# Designing a minibinder for Universal stress protein G

The target is Universal stress protein G from Vibrionales.

Target sequence: MSLNRILMPVDLAYPEVVKREVEMALKLISENGVIDMLYVDDARVHHSMVPTVSGSTFSDKHLSVFDSVQTMLEELVPRPHRGKSIIRNGIVFDEVVIQAKQSNADAIVMASAKPKFRSYLLGSNAAKVVRHAHCSVFVVR

Starting binder: MSKIKELVAPIHFVSGGPLDVEVNFRRQLPEGLSDEELLEQIRSFLRDVAEILEILEEAAREQ

The two are predicted to dock like this:
Amino acid sequence: MSLNRILMPVDLAYPEVVKREVEMALKLISENGVIDMLYVDDARVHHSMVPTVSGSTFSDKHLSVFDSVQTMLEELVPRPHRGKSIIRNGIVFDEVVIQAKQSNADAIVMASAKPKFRSYLLGSNAAKVVRHAHCSVFVVR
Amino acid sequence: MSKIKELVAPIHFVSGGPLDVEVNFRRQLPEGLSDEELLEQIRSFLRDVAEILEILEEAAREQ
């Protein structure tokens, strides 16, 4: 099984979890394979988070998120394995499954649930991705 | 003609197993496979699963 394209959903609040995802992906990835990092933003716009006076906007938040994902990809993934930084808007498991299919990912490498409460059961997003993805899913604990 | 559309092999460690990862191996199959073609897809899938598990075992030993 050649893993030439790995899709990696990331949670920017937990960079240590992303490091473990990358470490696992690098053990699995083929010599010329690439890792695409995916951040899924909530589809719902939070009205109180768009101040008109401060100059901070919803689009400014998304540009900052993209920069954060790109920085994470560049800091954690060796250059030969760097794929794309992808921002999607929607329900997390849906967007992961959709992006994996659109990118022709050979596998998804993602975190389980919360980093401090390891479980022998998958978190809800991981369980749904496992159920609905068209490719192999590696769930890092 | 086979109607089987995919192969799935979940590998879950109930007691916290020797690996830091849980895996659901999955492969989509072409439509209309003959019985012989289906059996070869199954053999190929199992070889690929074994190869990945060997990689993970070797990585665990190097820690």
């Amino acid at each position: 099984m050649s893993l030439n394209r790995i899709l990696m959903p990331v949670d920017l609040a937990y960079p240590e979890v992303v490091k473990r995802e990358v470490e696992m992906a690098l053990k699995l990835i083929s010599e010329n394979g690439v890792i695409d990092m995916l951040y899924v933003d909530d589809a719902r716009v939070h009205h109180s988070m768009v101040p008109t006076v401060s100059g901070s906007t919803f689009s400014d938040k998304h540009l900052s998120v993209f920069d954060s994902v790109q920085t994470m990809l560049e800091e954690l993934v060796p250059r030969p394995h760097r794929g794309k930084s992808i921002i999607r808007n929607g329900i997390v498991f849906d967007e992961v499954v959709i992006q994996a299919k659109q990118s022709n990912a050979d596998a998804i490498v993602m975190a389980s649930a919360k980093p401090k409460f390891r479980s022998y059961l998958l978190g809800s997003n991981a369980a749904k991705v496992v159920r609905h993805a068209h490719c192999s899913v590696f769930v890092v604990r | 003609m086979s109607k089987i559309k995919e192969l799935v092999a979940p590998i879950h460690f109930v007691s916290g197993g020797p690996l830091d990862v849980e895996v659901n191996f999955r492969r989509q199959l072409p439509e209309g496979l003959s019985d012989e073609e289906l059996l070869e897809q199954i053999r190929s899938f199992l070889r690929d699963v074994a190869e990945i598990l060997e990689i993970l075992e070797e990585a665990a030993r190097e820690q």

All structures and binding outcomes here are computed predictions, not laboratory measurements.

## The pairing strand and its neighbors

Binder Asp20, on the second strand, shares a backbone hydrogen bond with target Arg141. What is expected of D20E relative to the parent, the best design so far?

Binding likely improves, and the edit is kept. Glu20 retains the backbone bond, rests against Arg141 and forms a salt bridge with it. The extra methylene probably brings the carboxylate within reach.

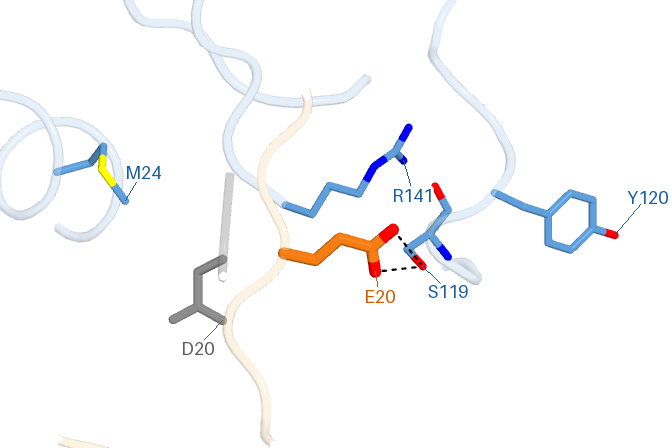
D20E near target Tyr120 and Arg141, with the old side chain gray, the new one orange and target residues blue. Here and below, any dashes link polar atoms that lie close in one sampled model; the discussion ignores those that don't recur across predictions.

Binder Val21 touches target Phe138 and Val139, while Leu56, on the binder's helix, touches target Met24. Would V21I/L56I strengthen the predicted grip?

No, it weakens it greatly, and the parent stays. The variant cannot be placed reliably on the target. Both edits preserve hydrophobic character, so shape may be the problem, but neither can be blamed alone.

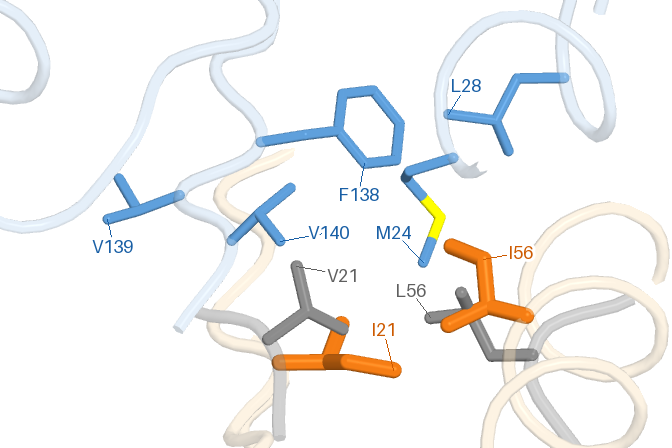
V21I/L56I laid onto the parent's pose, near target Met24, Leu28 and Phe138.

Binder Glu20 pairs with target Arg141. Binder Arg26 hydrogen-bonds to the backbone of target Val130 and Ala133, touches His134, and bonds to Ser136 through its own backbone. Is E20N/R26N expected to keep, gain or lose binding?

It is likely to lose a great deal and is dropped. No dependable binding mode emerges. Asparagine is shorter than either residue and uncharged, so both sites may suffer.

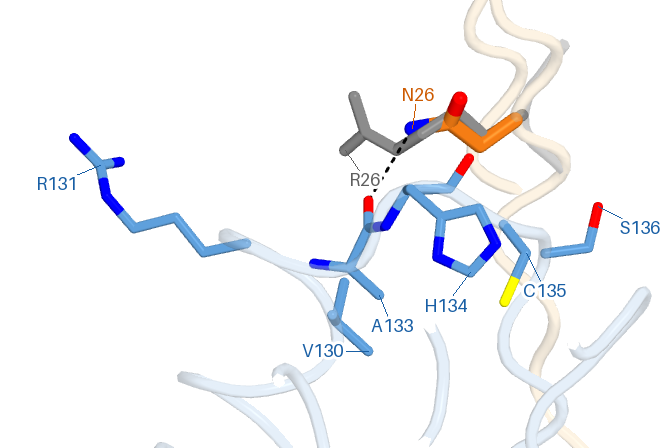
R26N near target Val130, Ala133, His134 and Ser136.

Binder Glu22 touches target Leu122, shares a backbone bond with Val139 and forms a salt bridge with Arg141. Any predicted penalty from E22I?

None; it is a bonus, and the edit carries forward. Ile22 keeps the backbone bond and lies against both Leu122 and Arg141. With Glu20 already nearby, a neutral side chain may suit this partly nonpolar spot better than another acid.

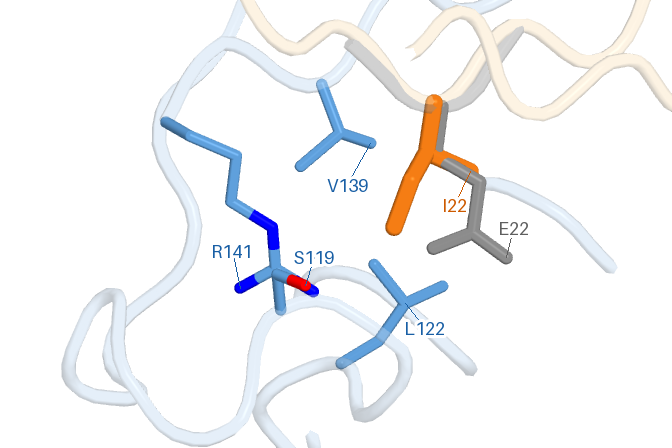
E22I near target Leu122, Val139 and Arg141.

## The helix beside target Lys27

Binder His12, on the first strand, has no lasting target contact, while helix residue Ile55 rests on target Lys27. How is H12Y/I55E expected to compare with the parent?

Binding is likely much impaired, and the parent stands. The complex is too uncertain to show contacts. Glutamate might seem a natural partner for lysine, but it removes a nonpolar surface that may fit Lys27's hydrocarbon stem. H12Y could also contribute.

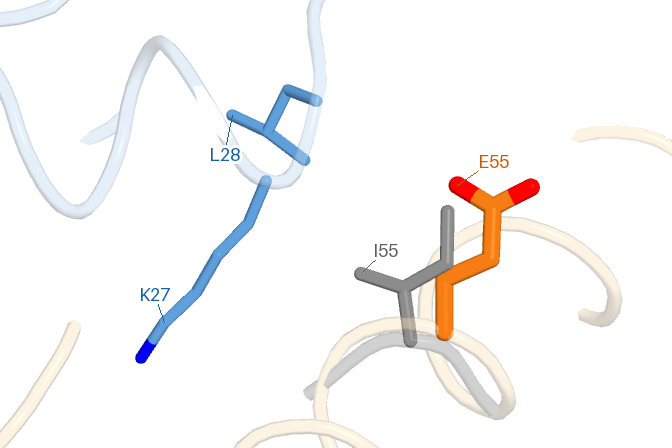
I55E near target Lys27 and Leu28.

Would I55Y, replacing that same isoleucine against target Lys27, tighten the modelled grip?

No, it loosens it sharply and is discarded. Tyr55 finds no consistent target contact, and binder Ile52 loses touch with target Met1. The large ring probably fits poorly and disturbs how the helix sits.

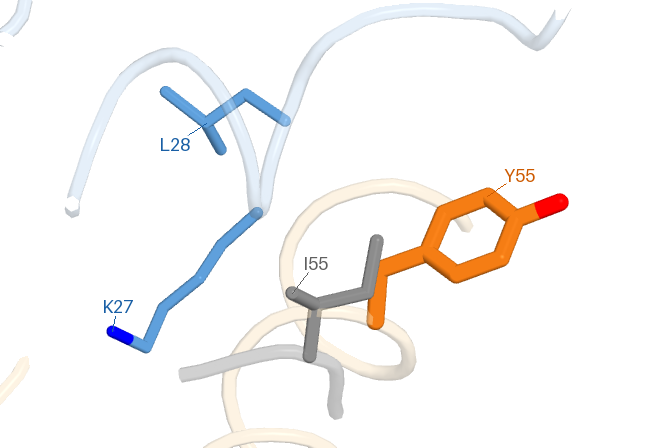
I55Y near target Lys27 and Leu28.

## Both ends of the pairing strand

Binder Arg26 bonds to the backbone of target Val130 and Ala133, touches His134 and Cys135, and links its own backbone to Ser136. Should R26V be expected to keep, gain or lose binding?

A large loss is likely, so arginine stays. The variant has no trustworthy placement. Valine's short side chain cannot donate hydrogen bonds, which suggests that reaching the target's backbone carbonyls matters here.

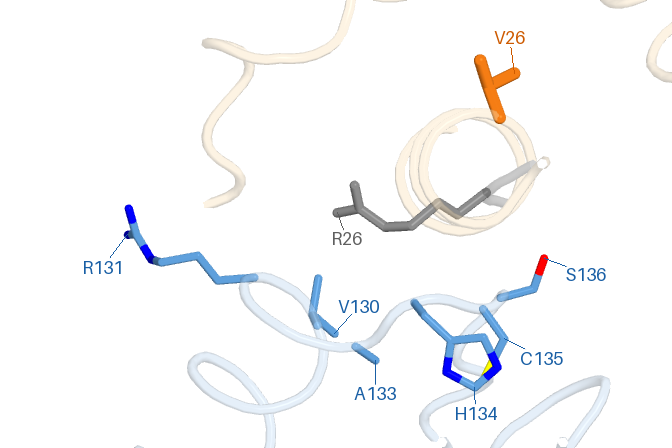
R26V laid onto the parent's pose, near target Val130, Ala133 and His134.

Binder Glu20 lies against target Arg141 and shares a backbone bond with it. Is there a computed penalty for E20K?

Yes, and the edit is rejected. Lys20 keeps both interactions and also touches target Tyr120, while binder Leu19 gains contact with target Met24. These additions apparently fail to offset placing a positive charge beside arginine.

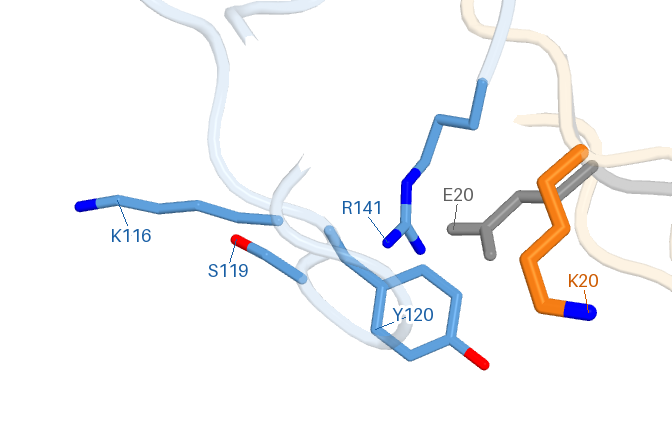
E20K near target Lys116, Tyr120 and Arg141.

Binder Phe25 touches target Met1 and Phe138, and Arg26 next door bonds to target Val130, Ala133 and Ser136 while touching His134 and Cys135. What is the expected outcome of F25H/R26K?

Binding likely improves, and this becomes the parent. His25 trades its nonpolar contacts for a hydrogen bond to Ser136. Lys26 keeps only the bonds to Ala133 and Ser136, apparently enough from a long donor. On the helix, Glu51 now touches target Met1 and Ile55 touches target Leu28, which Ile52 leaves. The credit cannot be divided between the edits.

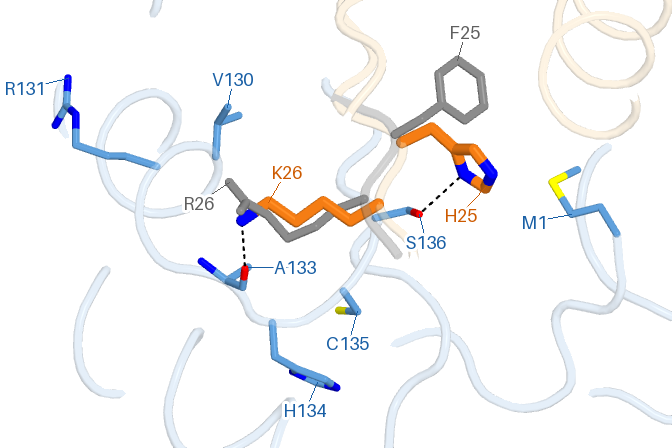
F25H/R26K near target Met1, Ala133, His134 and Ser136.

## The helix beside target Met1

Binder Asp48 touches target Met1 and hydrogen-bonds to its backbone, while binder Leu56 contacts target Met24. Would D48I/L56R give a firmer predicted hold?

No, a far weaker one, and the parent remains. The variant's position on the target is unresolved. It removes a hydrogen-bonding group and puts a charge at a nonpolar contact; either could hurt.

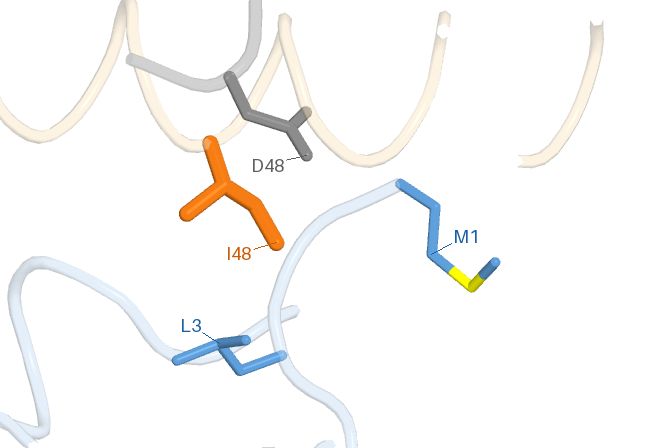
D48I near target Met1 and Leu3.

Is D48I alone, replacing the aspartate bonded to target Met1, expected to keep, gain or lose binding?

It likely loses heavily and is set aside. Ile48 still touches Met1, but the hydrogen bond is gone, suggesting that nonpolar contact cannot replace it. This edit could account for the previous step's loss, though that does not clear L56R.

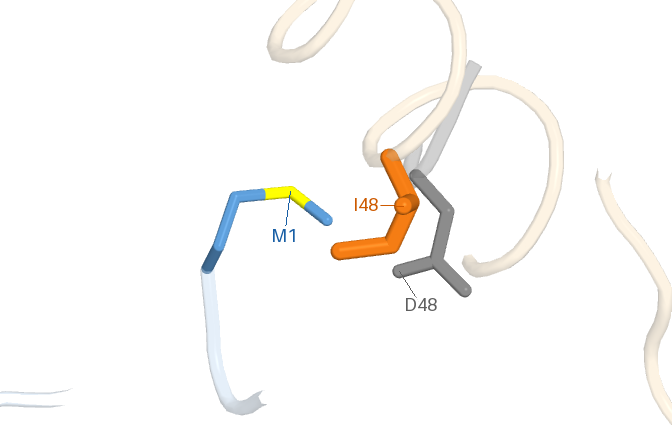
D48I beside target Met1.

## The strand beside target Arg141

Binder Ile22 lies against target Leu122 and Arg141 and shares a backbone bond with Val139. Any modelled cost to I22Q?

None, and no bonus either, so isoleucine stays. Gln22 preserves those contacts and adds a hydrogen bond to Arg141. Binder His12 now touches target Tyr120, but Glu20 loses its salt bridge. The changes may cancel, and the position does not appear to require a hydrophobic residue.

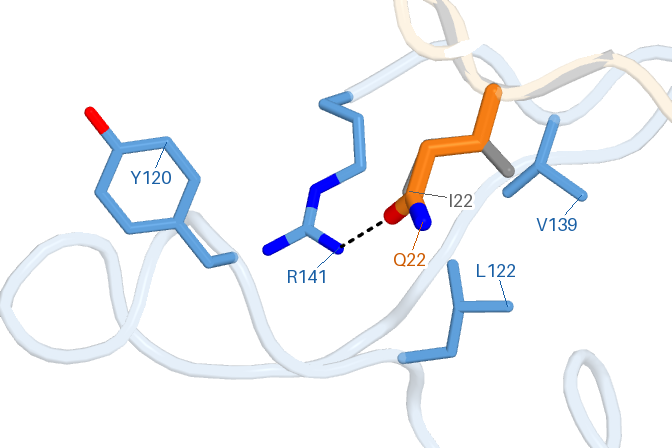
I22Q near target Leu122, Val139 and Arg141.

Binder Glu20 meets target Arg141 through a backbone bond, close contact and a salt bridge. What is the forecast for E20R?

Binding is likely badly impaired, and glutamate is retained. Arg20 keeps the backbone bond and the contact but brings like charges together. Farther away, binder Gln28 and Asp48 lose their bonds to target His134 and Met1, respectively. Repulsion probably unsettles the interface, in line with E20K.

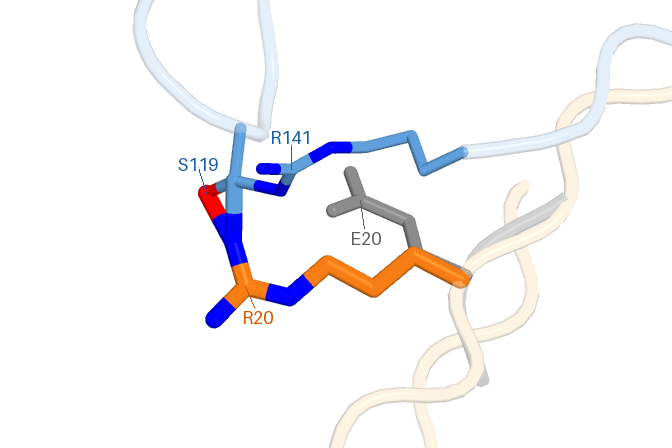
E20R near target Ser119 and Arg141.

## Across the helix and strand

Binder Ile55 rests on target Lys27 and Leu28, and binder Leu56 on target Met24. Would I55L/L56V strengthen computed binding?

No, it weakens it substantially and is not kept. Leu55 only grazes its partners, and Val56 has no persistent target contact. Changed branching and shorter reach probably spoil the fit, though their shares are unknown.

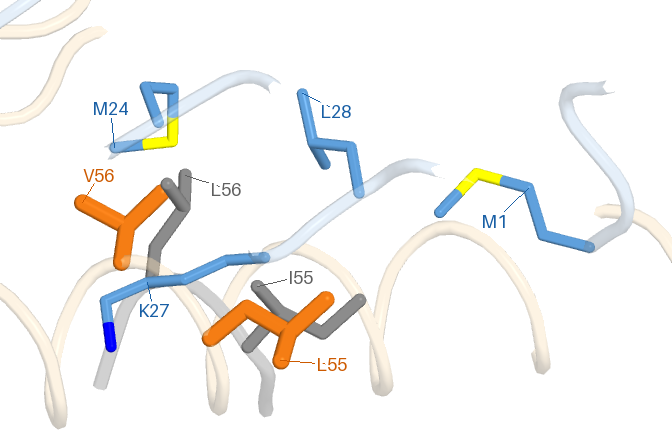
I55L/L56V near target Met24, Lys27 and Leu28.

Binder Asp48 still touches target Met1 and bonds to its backbone. Is D48V predicted to keep, gain or lose binding?

It is likely to lose binding, so aspartate stays. Val48 touches Met1 without the hydrogen bond, and binder Glu51 no longer rests against Met1. The loss is milder than with isoleucine, but again points to a need for a hydrogen-bond acceptor.

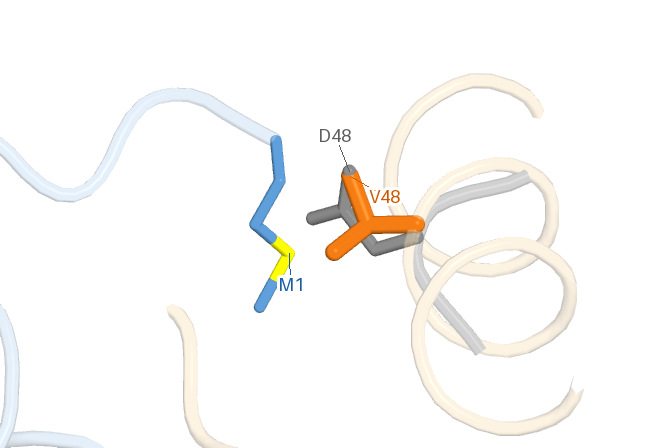
D48V beside target Met1.

Binder Asn24 touches target Val130 and shares a backbone bond with Val137. Does N24Q carry an expected penalty?

Neither a penalty nor a bonus appears, and the parent is unchanged. Gln24 keeps both interactions, while binder Lys26 gains a bond to the Val130 backbone. Either amide seems to fit, perhaps because the strand pairing runs through the main chain.

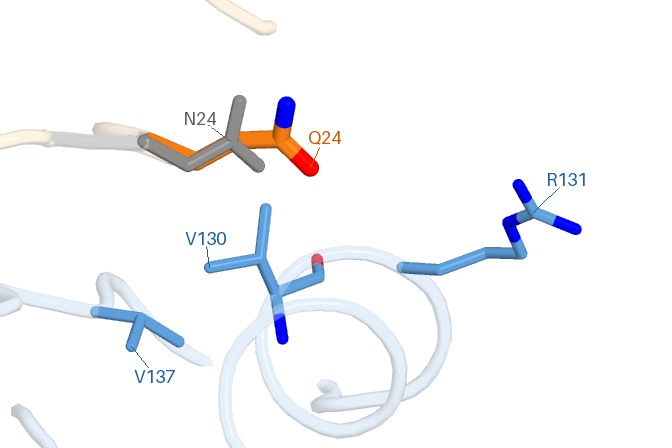
N24Q near target Val130, Arg131 and Val137.

Binder Glu62, at the helix's end, forms a salt bridge with target Lys27. How should E62Y compare with the parent?

Binding is likely comparable, and the edit is not adopted. Tyr62 makes no sustained target contact. A salt bridge so near the chain's end may be too exposed and mobile to contribute much.

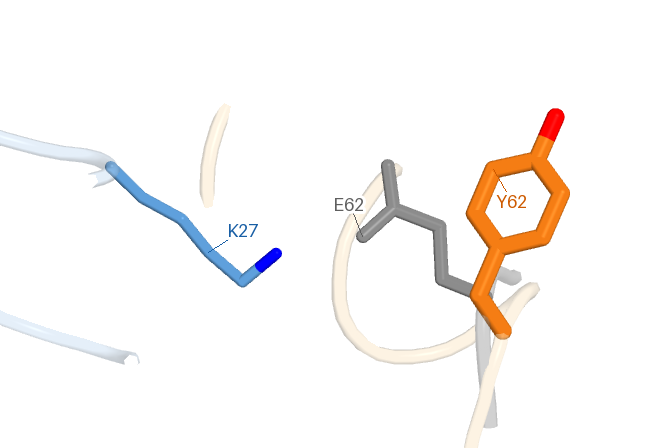
E62Y beside target Lys27.

Binder Ile22 touches target Leu122 and Arg141 and pairs with the Val139 backbone, while binder Ile52 touches target Met1 and Phe138. Would I22P/I52H improve the predicted grip?

No, it greatly weakens it, and the parent holds. No credible bound arrangement is found. Proline lacks the backbone NH used in strand pairing, and histidine brings polarity to a nonpolar patch. Either could be responsible.

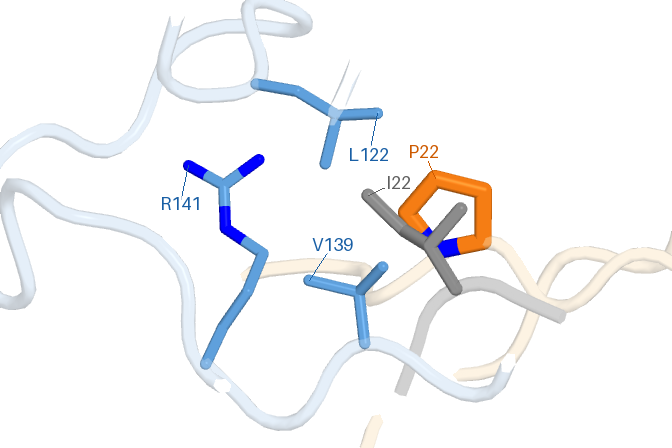
I22P laid onto the parent's pose, near target Leu122, Val139 and Arg141.

## What the target wants

The best design carries D20E/E22I/F25H/R26K. It is predicted to bind far better than the starting binder, with a confidently modelled interface.

Final binder: MSKIKELVAPIHFVSGGPLEVIVNHKRQLPEGLSDEELLEQIRSFLRDVAEILEILEEAAREQ

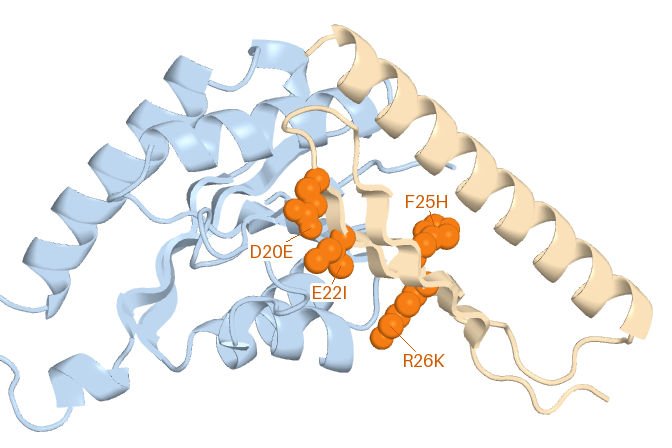
The final complex, with the target pale blue, the binder pale orange and side chains that differ from the start as orange spheres.

The predictions favor a binder strand whose backbone pairs with target Arg141, Val139 and Val137 through positions 20, 22 and 24. Position 20 does best with glutamate, which can reach Arg141. Position 22 prefers neutral isoleucine or glutamine to glutamate, and position 24 accepts either amide. Position 26 appears to need a long donor, lysine or arginine, for the backbone around target Ala133. Histidine at 25, bonded to target Ser136, is favored in combination with Lys26.

On the binder's helix, the predictions favor Asp48 for its bond to target Met1, and keeping Ile52, Ile55 and Leu56 against target Met1, Phe138, Lys27, Leu28 and Met24. The evidence for Ile52 and Leu56 comes only from combined edits. The salt bridge from Glu62 seems dispensable.

The modelled results argue against positive charge at binder position 20, valine at 26, nonpolar replacements at 48 and a bulky ring at 55. Proline in the pairing strand and even conservative swaps on the helix's nonpolar face also warrant caution.